Reshaping a minibinder against an SRPBCC family protein

The target was an SRPBCC family protein from Rhodobacterales, or possibly one domain of it. Its site centered on a helix presenting L116, A117, R119, L120, L121, Q123, S124 and L127, a largely greasy surface with polar residues mixed in. Just before that helix lay S115, and nearby ran a loop and strand carrying R59, G60 and K61.

Target sequence: MEISGSQDIEAPIDFVFDEITDFDGFTRQALRRGVEVARLDDLQGPVEGMAWKTAFDFRGKRRKMRIQLTQCSRPNFLSAQSRMPGMETEFDAELVALSRTRTRLAIRFELKPQSLAARLLVQSLKLARGNLKKRLGKRLANFVKQTEERYNSAI

Starting binder: MTYEELKRRLLRKMRRLKRNFYRQLRRARRRGTISPRRYRELVDDYEAALDFADGFLRDPADELSEENKREIARNLISVFDELEAKAKYAN

In silico complex, binder last:
């Protein structure tokens, strides 16, 4: 199952890439929400091979997920893979410079169920695909607004 | 088939599987016909499928259409049939 979204950002591609690779910022947000997050490596900067383990409670059970940055090609592309029992997920982010000060960001999530229960979950998510795309678009729009505000404050 | 009929069928399958699933897997383990890794995989999948079914049955999202509820119930029935078959086949 695939879910995707795209937005144009009024900021240079290198600035936008720095924003989408601010993994320490994303980690702090997750920790404030009570999600356990720990780095699995000692790599510095946004580079391929960076990995995290996460843990959170869902329906009375503690769930664990491993996330790994599988490609990081500044300033145009990054991808990540996540693994949890019975489910694999791929995430891609692609940036295209439309001009010196305008960037297109396209993101893609692909859900790859490996168990019967995960296949069931994905089938139920397909029934709500429109709602999921709407939620993704709203979160992406919020990210765009924040990114543009930060850029404008830095120039 | 109505959602209520599918729901009743689903509940019957869940009760049958709850009685038999671990018995079948423990039998396969004693007979040596299932690996420890395969045993854990089936147990994890069974428990996750039950958790999903229990959540769906307790609080089906009100925004789901009757047809969407029927489709989820049919998919749950199919999943439980497959789990039952896998447990028996392990022997």
């Amino acid at each position: 199952m695939e879910i995707s979204g795209s937005q144009d950002i009024e900021a240079p591609i290198d600035f936008v890439f720095d924003e989408i690779t601010d993994f320490d910022g994303f980690t702090r947000q997750a920790l404030r929400r009570g999600v356990e997050v720990a780095r699995l490596d000692d790599l510095q900067g946004p580079v391929e091979g960076m990995a995290w383990k996460t843990a959170f409670d869902f329906r009375g059970k503690r769930r664990k997920m491993r996330i790994q940055l599988t490609q990081c090609s500044r300033p145009n592309f990054l991808s990540a893979q996540s693994r949890m029992p019975g489910m694999e997920t791929e995430f891609d982010a692609e940036l295209v410079a439309l001009s010196r000060t305008r960037t297109r960001l396209a993101i893609r999530f692909e859900l790859k169920p490996q168990s019967l229960a995960a296949r069931l979950l994905v089938q139920s998510l397909k029934l709500a695909r429109g709602n999921l795309k709407k939620r993704l678009g709203k979160r992406l729009a919020n990210f765009v607004k924040q990114t543009e505000e930060r850029y404008n404050s830095a120039i | 088939m109505t959602y209520e009929e599918l729901k009743r069928r689903l509940l019957r399958k869940m009760r049958r599987l709850k009685r038999n699933f671990y018995r079948q897997l423990r039998r396969a383990r004693r007979r040596g016909t299932i690996s420890p890794r395969r045993y854990r995989e089936l147990v994890d999948d069974y428990e996750a499928a039950l958790d999903f079914a229990d959540g769906f049955l307790r609080d089906p999202a009100d925004e789901l259409s009757e047809e969407n509820k029927r489709e989820i119930a049919r998919n749950l029935i199919s999943v439980f049939d497959e789990l039952e078959a896998k447990a028996k086949y392990a022997n």

The 91-residue binder met this site with its second helix, including D45 and F52, and its third, including I72, L76, V79 and L83. Each mutant was made from the running best and compared with it, and every substitution was in the binder. All structures and binding effects here came from computation, not experiment.

1. L to P at position 76, with E to N at position 82, was disfavored by the calculation. In the third helix, L76 had packed against target L120, while E82 had touched target L116 and formed a salt bridge with R119. The mutant had no reliable placement. Proline disrupts helices and asparagine lacks the charge, so either could have contributed.

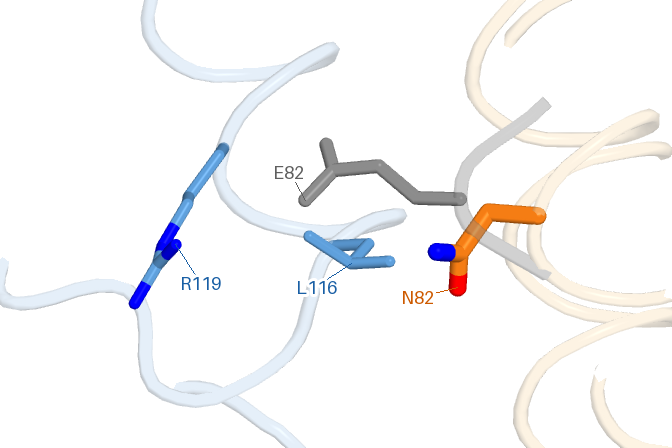
E to N at position 82 near target L116 and R119, with the old side chain gray, the new one orange and target residues blue. Only one of the repeated predictions is pictured each time, with dashes for its possible hydrogen bonds; the description keeps to bonds found in a majority of the models.

2. Predicted affinity was lower for D to E at position 45 with E to L at position 82. D45 had hydrogen-bonded to target S115 and the backbone of L116 and A117, an arrangement resembling a cap on the start of a helix. No dependable pose emerged. Glutamate may have overreached, and leucine could not pair with target R119.

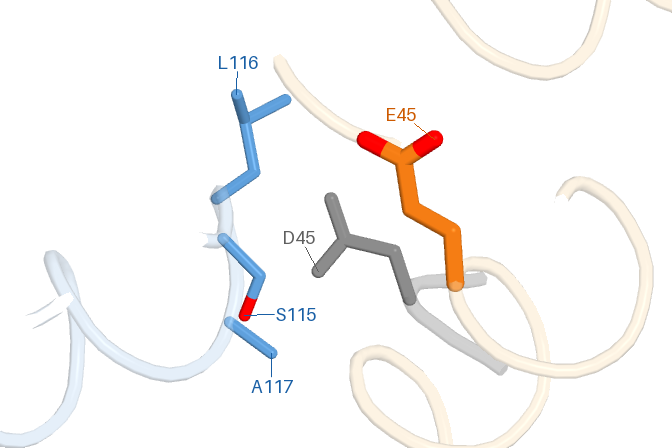
D to E at position 45, with target S115, L116 and A117.

3. D to Y at position 51 and E to Q at position 82 left predicted affinity about level, and the running best stayed. D51 had bonded to target R59 and R63, whereas tyrosine lay against R63, M84 and P85. Q82 kept target L116 but lost the R119 salt bridge. The pose shifted, with binder F52 trading target L120 and S124 for M87 and A118. New packing may have offset the lost charge pairs.

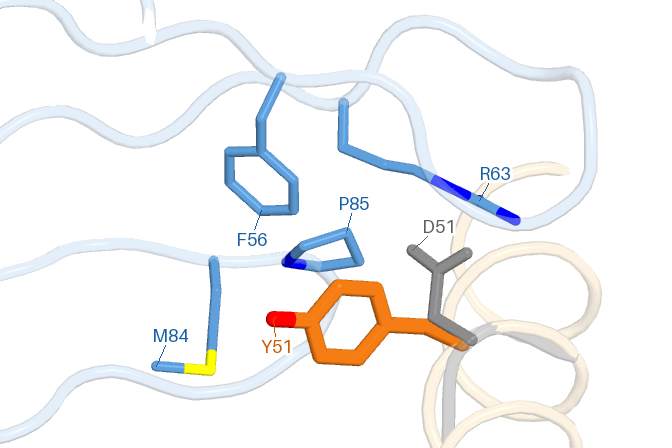
D to Y at position 51, with target F56, R63, M84 and P85, and the old binder laid onto the new pose.

4. The calculation disfavored E to L at position 47 combined with F to Y at position 52. Both sat in the second helix, where E47 had paired with target K61 and F52 had nestled against L120, L121 and S124. The binding mode became uncertain. Losing a charge pair or pushing a hydroxyl among leucines could each have been costly.

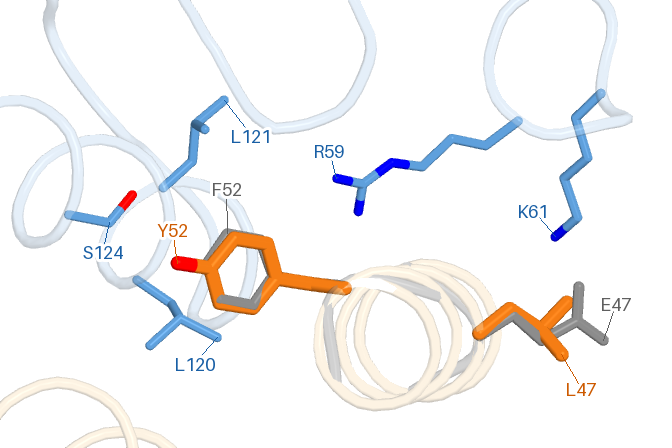
F to Y at position 52 and E to L at position 47, laid onto the earlier pose, with target R59, K61, L120, L121 and S124.

5. With L to I at position 64 and N to D at position 68, predicted affinity fell. L64, in a loop, had made no lasting target contact, while N68 had rested on target L127. No clear pose was found, but a charge beside that leucine was a plausible liability.

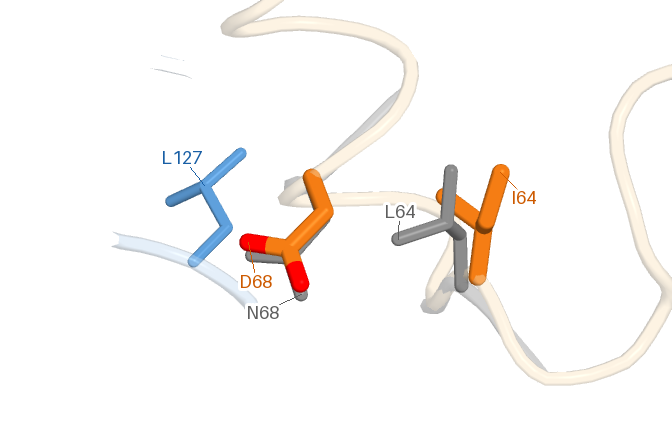
N to D at position 68 and L to I at position 64, laid onto the earlier pose, with target L127.

6. D to S at position 45 plus N to T at position 75 lowered predicted affinity. N75 had only grazed target L120 and Q123, and the mutant could not be placed with confidence. Serine, shorter and uncharged, perhaps failed to reproduce aspartate's bonds to the target backbone, while threonine is a poor helix former.

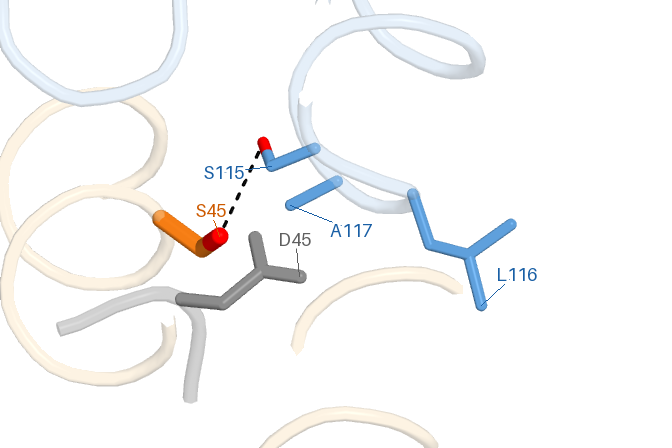
D to S at position 45, with target S115, L116 and A117.

7. F to S at position 52, alongside L to I at position 83, was disfavored by the calculation. Serine removed the ring that had covered target L120 and L121, and isoleucine reshaped a side chain that had touched L116. With the pose unresolved, lost hydrophobic packing was a likely explanation.

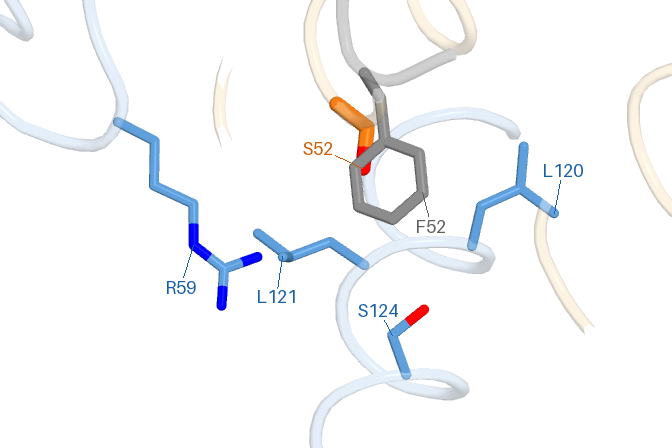
F to S at position 52, with target R59, L120, L121 and S124.

8. Predicted affinity dropped with E to D at position 82 and N to D at position 91. The terminal N91 had no regular partner on the target, and the mutant gave no trustworthy pose. Aspartate kept the charge of E82, but its shorter reach may have suited target L116 and R119 less well.

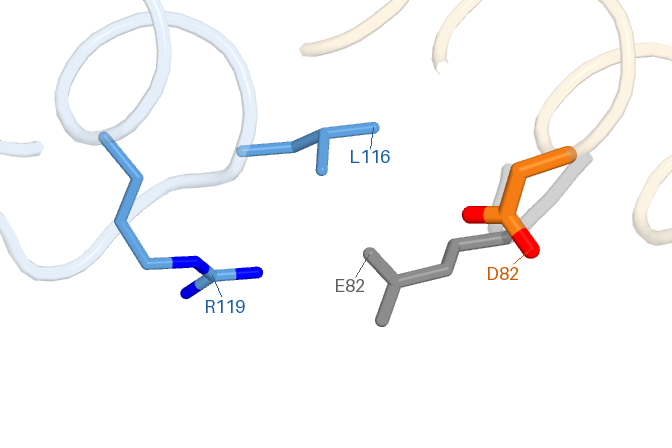
E to D at position 82, with target L116 and R119.

9. G to H at position 55 and K to L at position 86 were together favored by the calculation, giving a new running best. Before and after, position 55 only brushed target R59 and position 86 only brushed L116, so contacts did not explain the gain. Replacing glycine may have steadied the second helix.

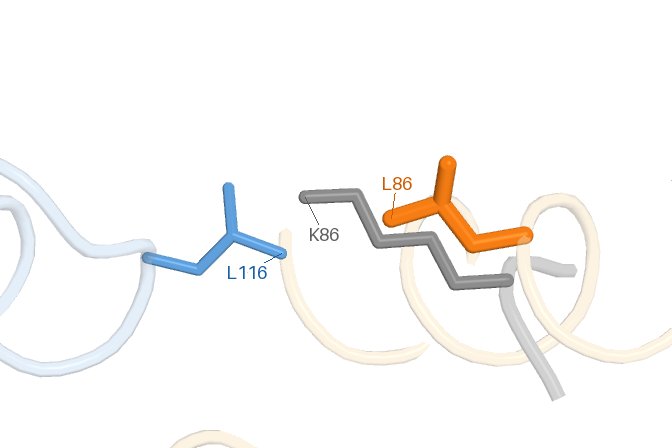
K to L at position 86, with target L116.

10. For D to E at position 45 with L to Y at position 83, predicted affinity was much lower. Both original residues had touched target L116, and no convincing pose remained. Longer side chains may have crowded that end of the target helix and upset the hydrogen bonds there.

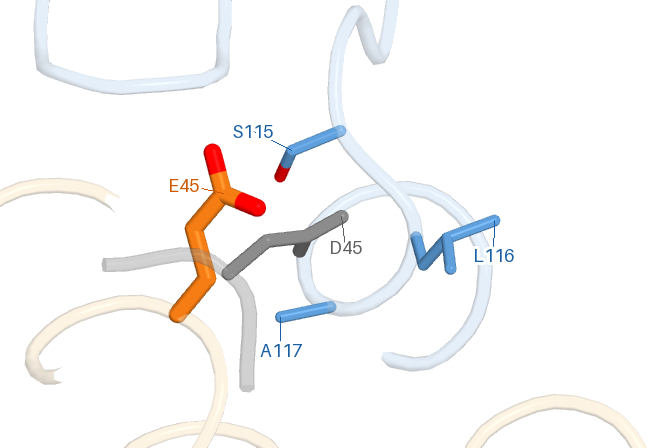
D to E at position 45, with target S115, L116 and A117.

11. The calculation strongly disfavored D to V at position 51 with V to Y at position 79. By now D51 was only skimming target R63, whereas V79 fitted against L116 and L120. The mutant's placement was uncertain, though tyrosine seemed too large for the space valine had filled.

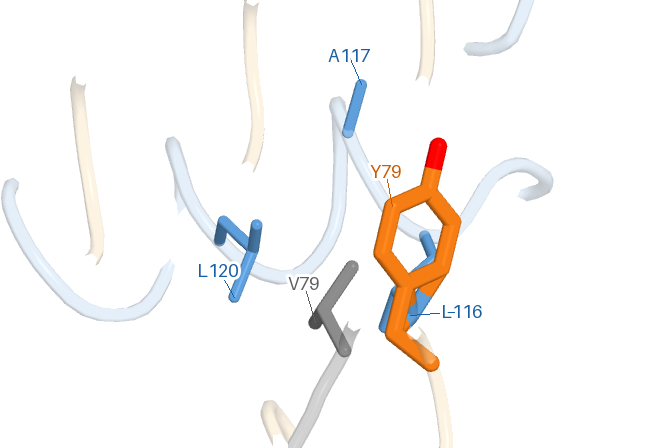
V to Y at position 79, with target L116, A117 and L120.

12. D to K at position 45 and A to S at position 49 brought predicted affinity down. D45 had bonded to the start of the target helix, and A49 had lain lightly by target A117 and L120. The binder adopted a different pose, with both new residues just brushing target L127. Lysine cannot accept hydrogen bonds from backbone amides, which may explain the move.

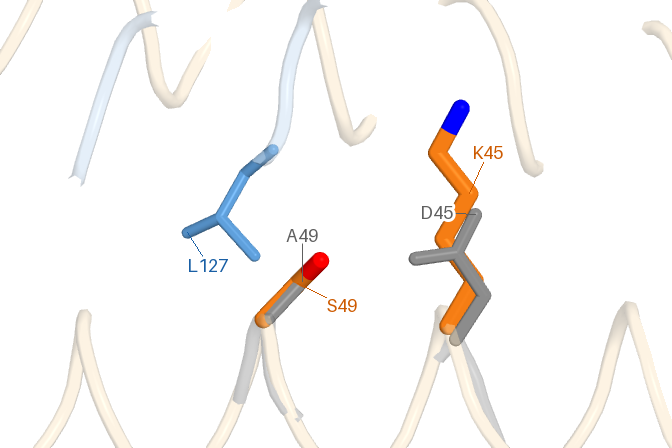
D to K at position 45 and A to S at position 49, with target L127 and the old binder laid onto the new pose.

13. E to F at position 71 with L to F at position 76 sharply lowered predicted affinity. E71 had been at the fringe of target L127, and L76 against L120. No firm pose resulted. The rings were greasy enough for this surface, but perhaps the wrong shape.

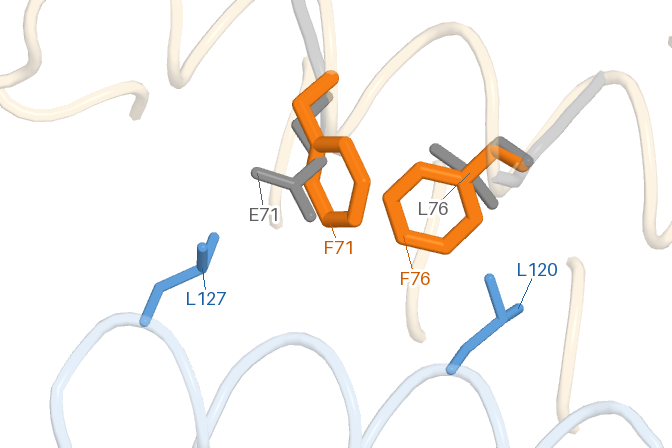
E to F at position 71 and L to F at position 76, laid onto the earlier pose, with target L120 and L127.

14. Predicted affinity was much higher with P to Y at position 60 and I to M at position 72, and this mutant became the running best. Proline had made no consistent contact, but tyrosine packed against target R59 and S124. Flexible methionine extended position 72's reach from target L127 to L120 and S124. Binder A49 and H55 also settled against target A117 and G60, respectively, while D45 lost its bond to S115. Broader packing probably helped, though neither substitution was tested alone.

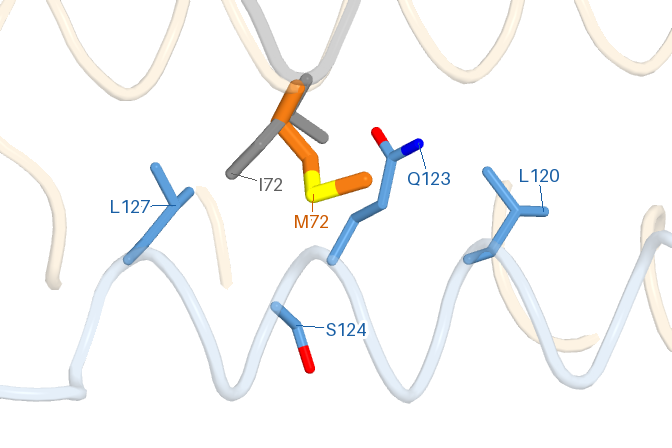
I to M at position 72, with target L120, Q123, S124 and L127.

15. D to N at position 45 together with Y to M at position 60 was heavily disfavored by the calculation. The mutant, which had no reliable pose, gave up both the charge facing the backbone of target L116 and A117 and the ring against R59 and S124. Either loss could have mattered.

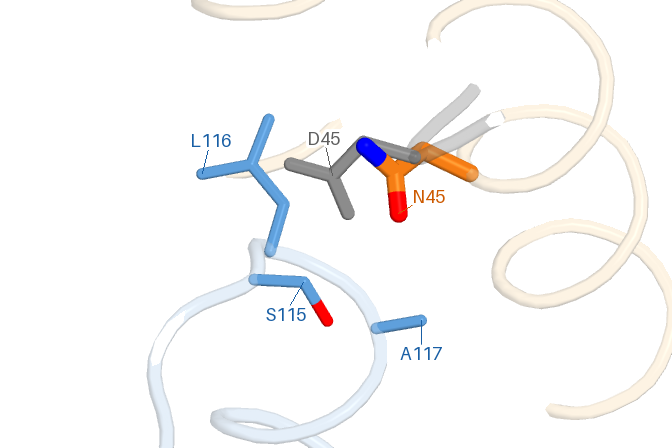
D to N at position 45, with target S115, L116 and A117.

16. Combining D to F at position 45 with L to Y at position 83 gave far lower predicted affinity. Again the placement was doubtful. Phenylalanine could not hydrogen-bond to the target backbone, and the pair of rings may have crowded target L116.

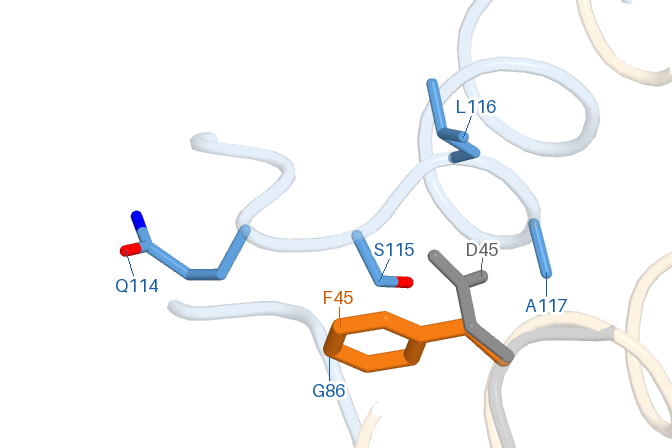
D to F at position 45, laid onto the earlier pose, with target G86, Q114, S115, L116 and A117.

17. E to N at position 63 and L to Y at position 76 were strongly disfavored by the calculation. Position 63 lost its faint contact with target R59, while Y76 still packed on L120. Binder F52 slipped off target L120 and S124 toward A117, and binder D51 lost a salt bridge with K61. Gains elsewhere, including D45 bonding to target S115 again, did not compensate. The bulky tyrosine may have disturbed neighboring packing.

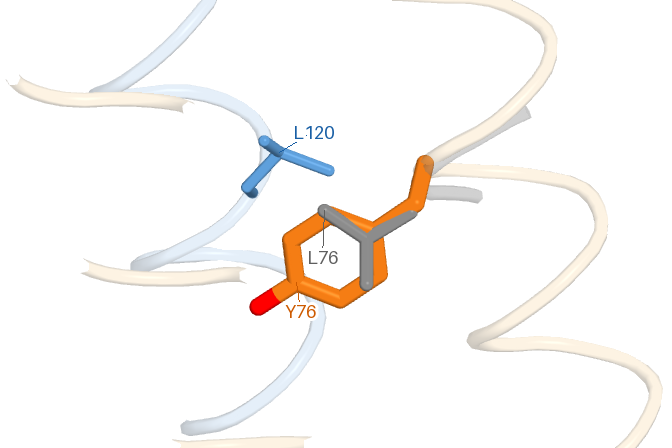
L to Y at position 76, with target L120.

18. With N to K at position 75 and L to I at position 76, predicted affinity was higher, and both substitutions were kept. N75 had touched target Q123, while the longer lysine also lay across L120. Isoleucine retained the L120 contact. Binder E71 gained a hydrogen bond to target Q123, and M72 left L120. The pair plausibly improved the fit along this helix.

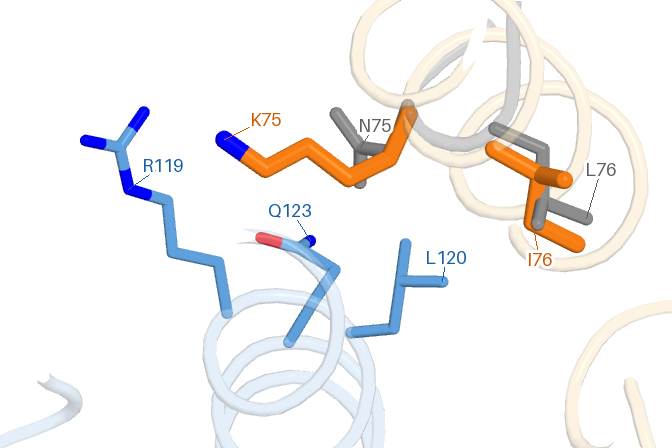
N to K at position 75 and L to I at position 76, with target R119, L120 and Q123.

That mutant was the best overall, with a confidently modelled interface and much higher predicted affinity than the start. It carried H55, Y60, M72, K75, I76 and L86.

Final binder: MTYEELKRRLLRKMRRLKRNFYRQLRRARRRGTISPRRYRELVDDYEAALDFADHFLRDYADELSEENKREMARKIISVFDELEALAKYAN

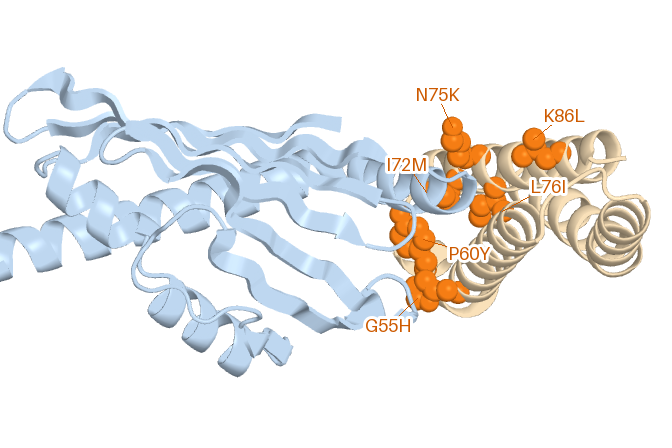
The final complex, with the target pale blue, the binder pale orange and side chains differing from the start as orange spheres.

Since substitutions came in pairs, the lessons for single positions remained inferences. The predictions favored hydrophobic cover for the target's leucines: binder F52 against L120 and L121, flexible M72 against L127, and aliphatic residues at binder positions 76, 79 and 83 along L120 and L116. They also favored a design with Y60 packed on target R59 and S124, and long K75 across L120 and Q123.

Among polar residues, the predictions most consistently favored aspartate at binder position 45, bonded to the backbone of target L116 and A117. Every mutant replacing it was disfavored. Around the edge, binder D51, E63 and E82 paired with target K61, R59 and R119, respectively, although one mutant changed both D51 and E82 at no clear predicted cost. The changes to avoid, by these calculations, were replacing D45 or F52, putting proline at position 76, and adding aromatic bulk at positions 76, 79 or 83.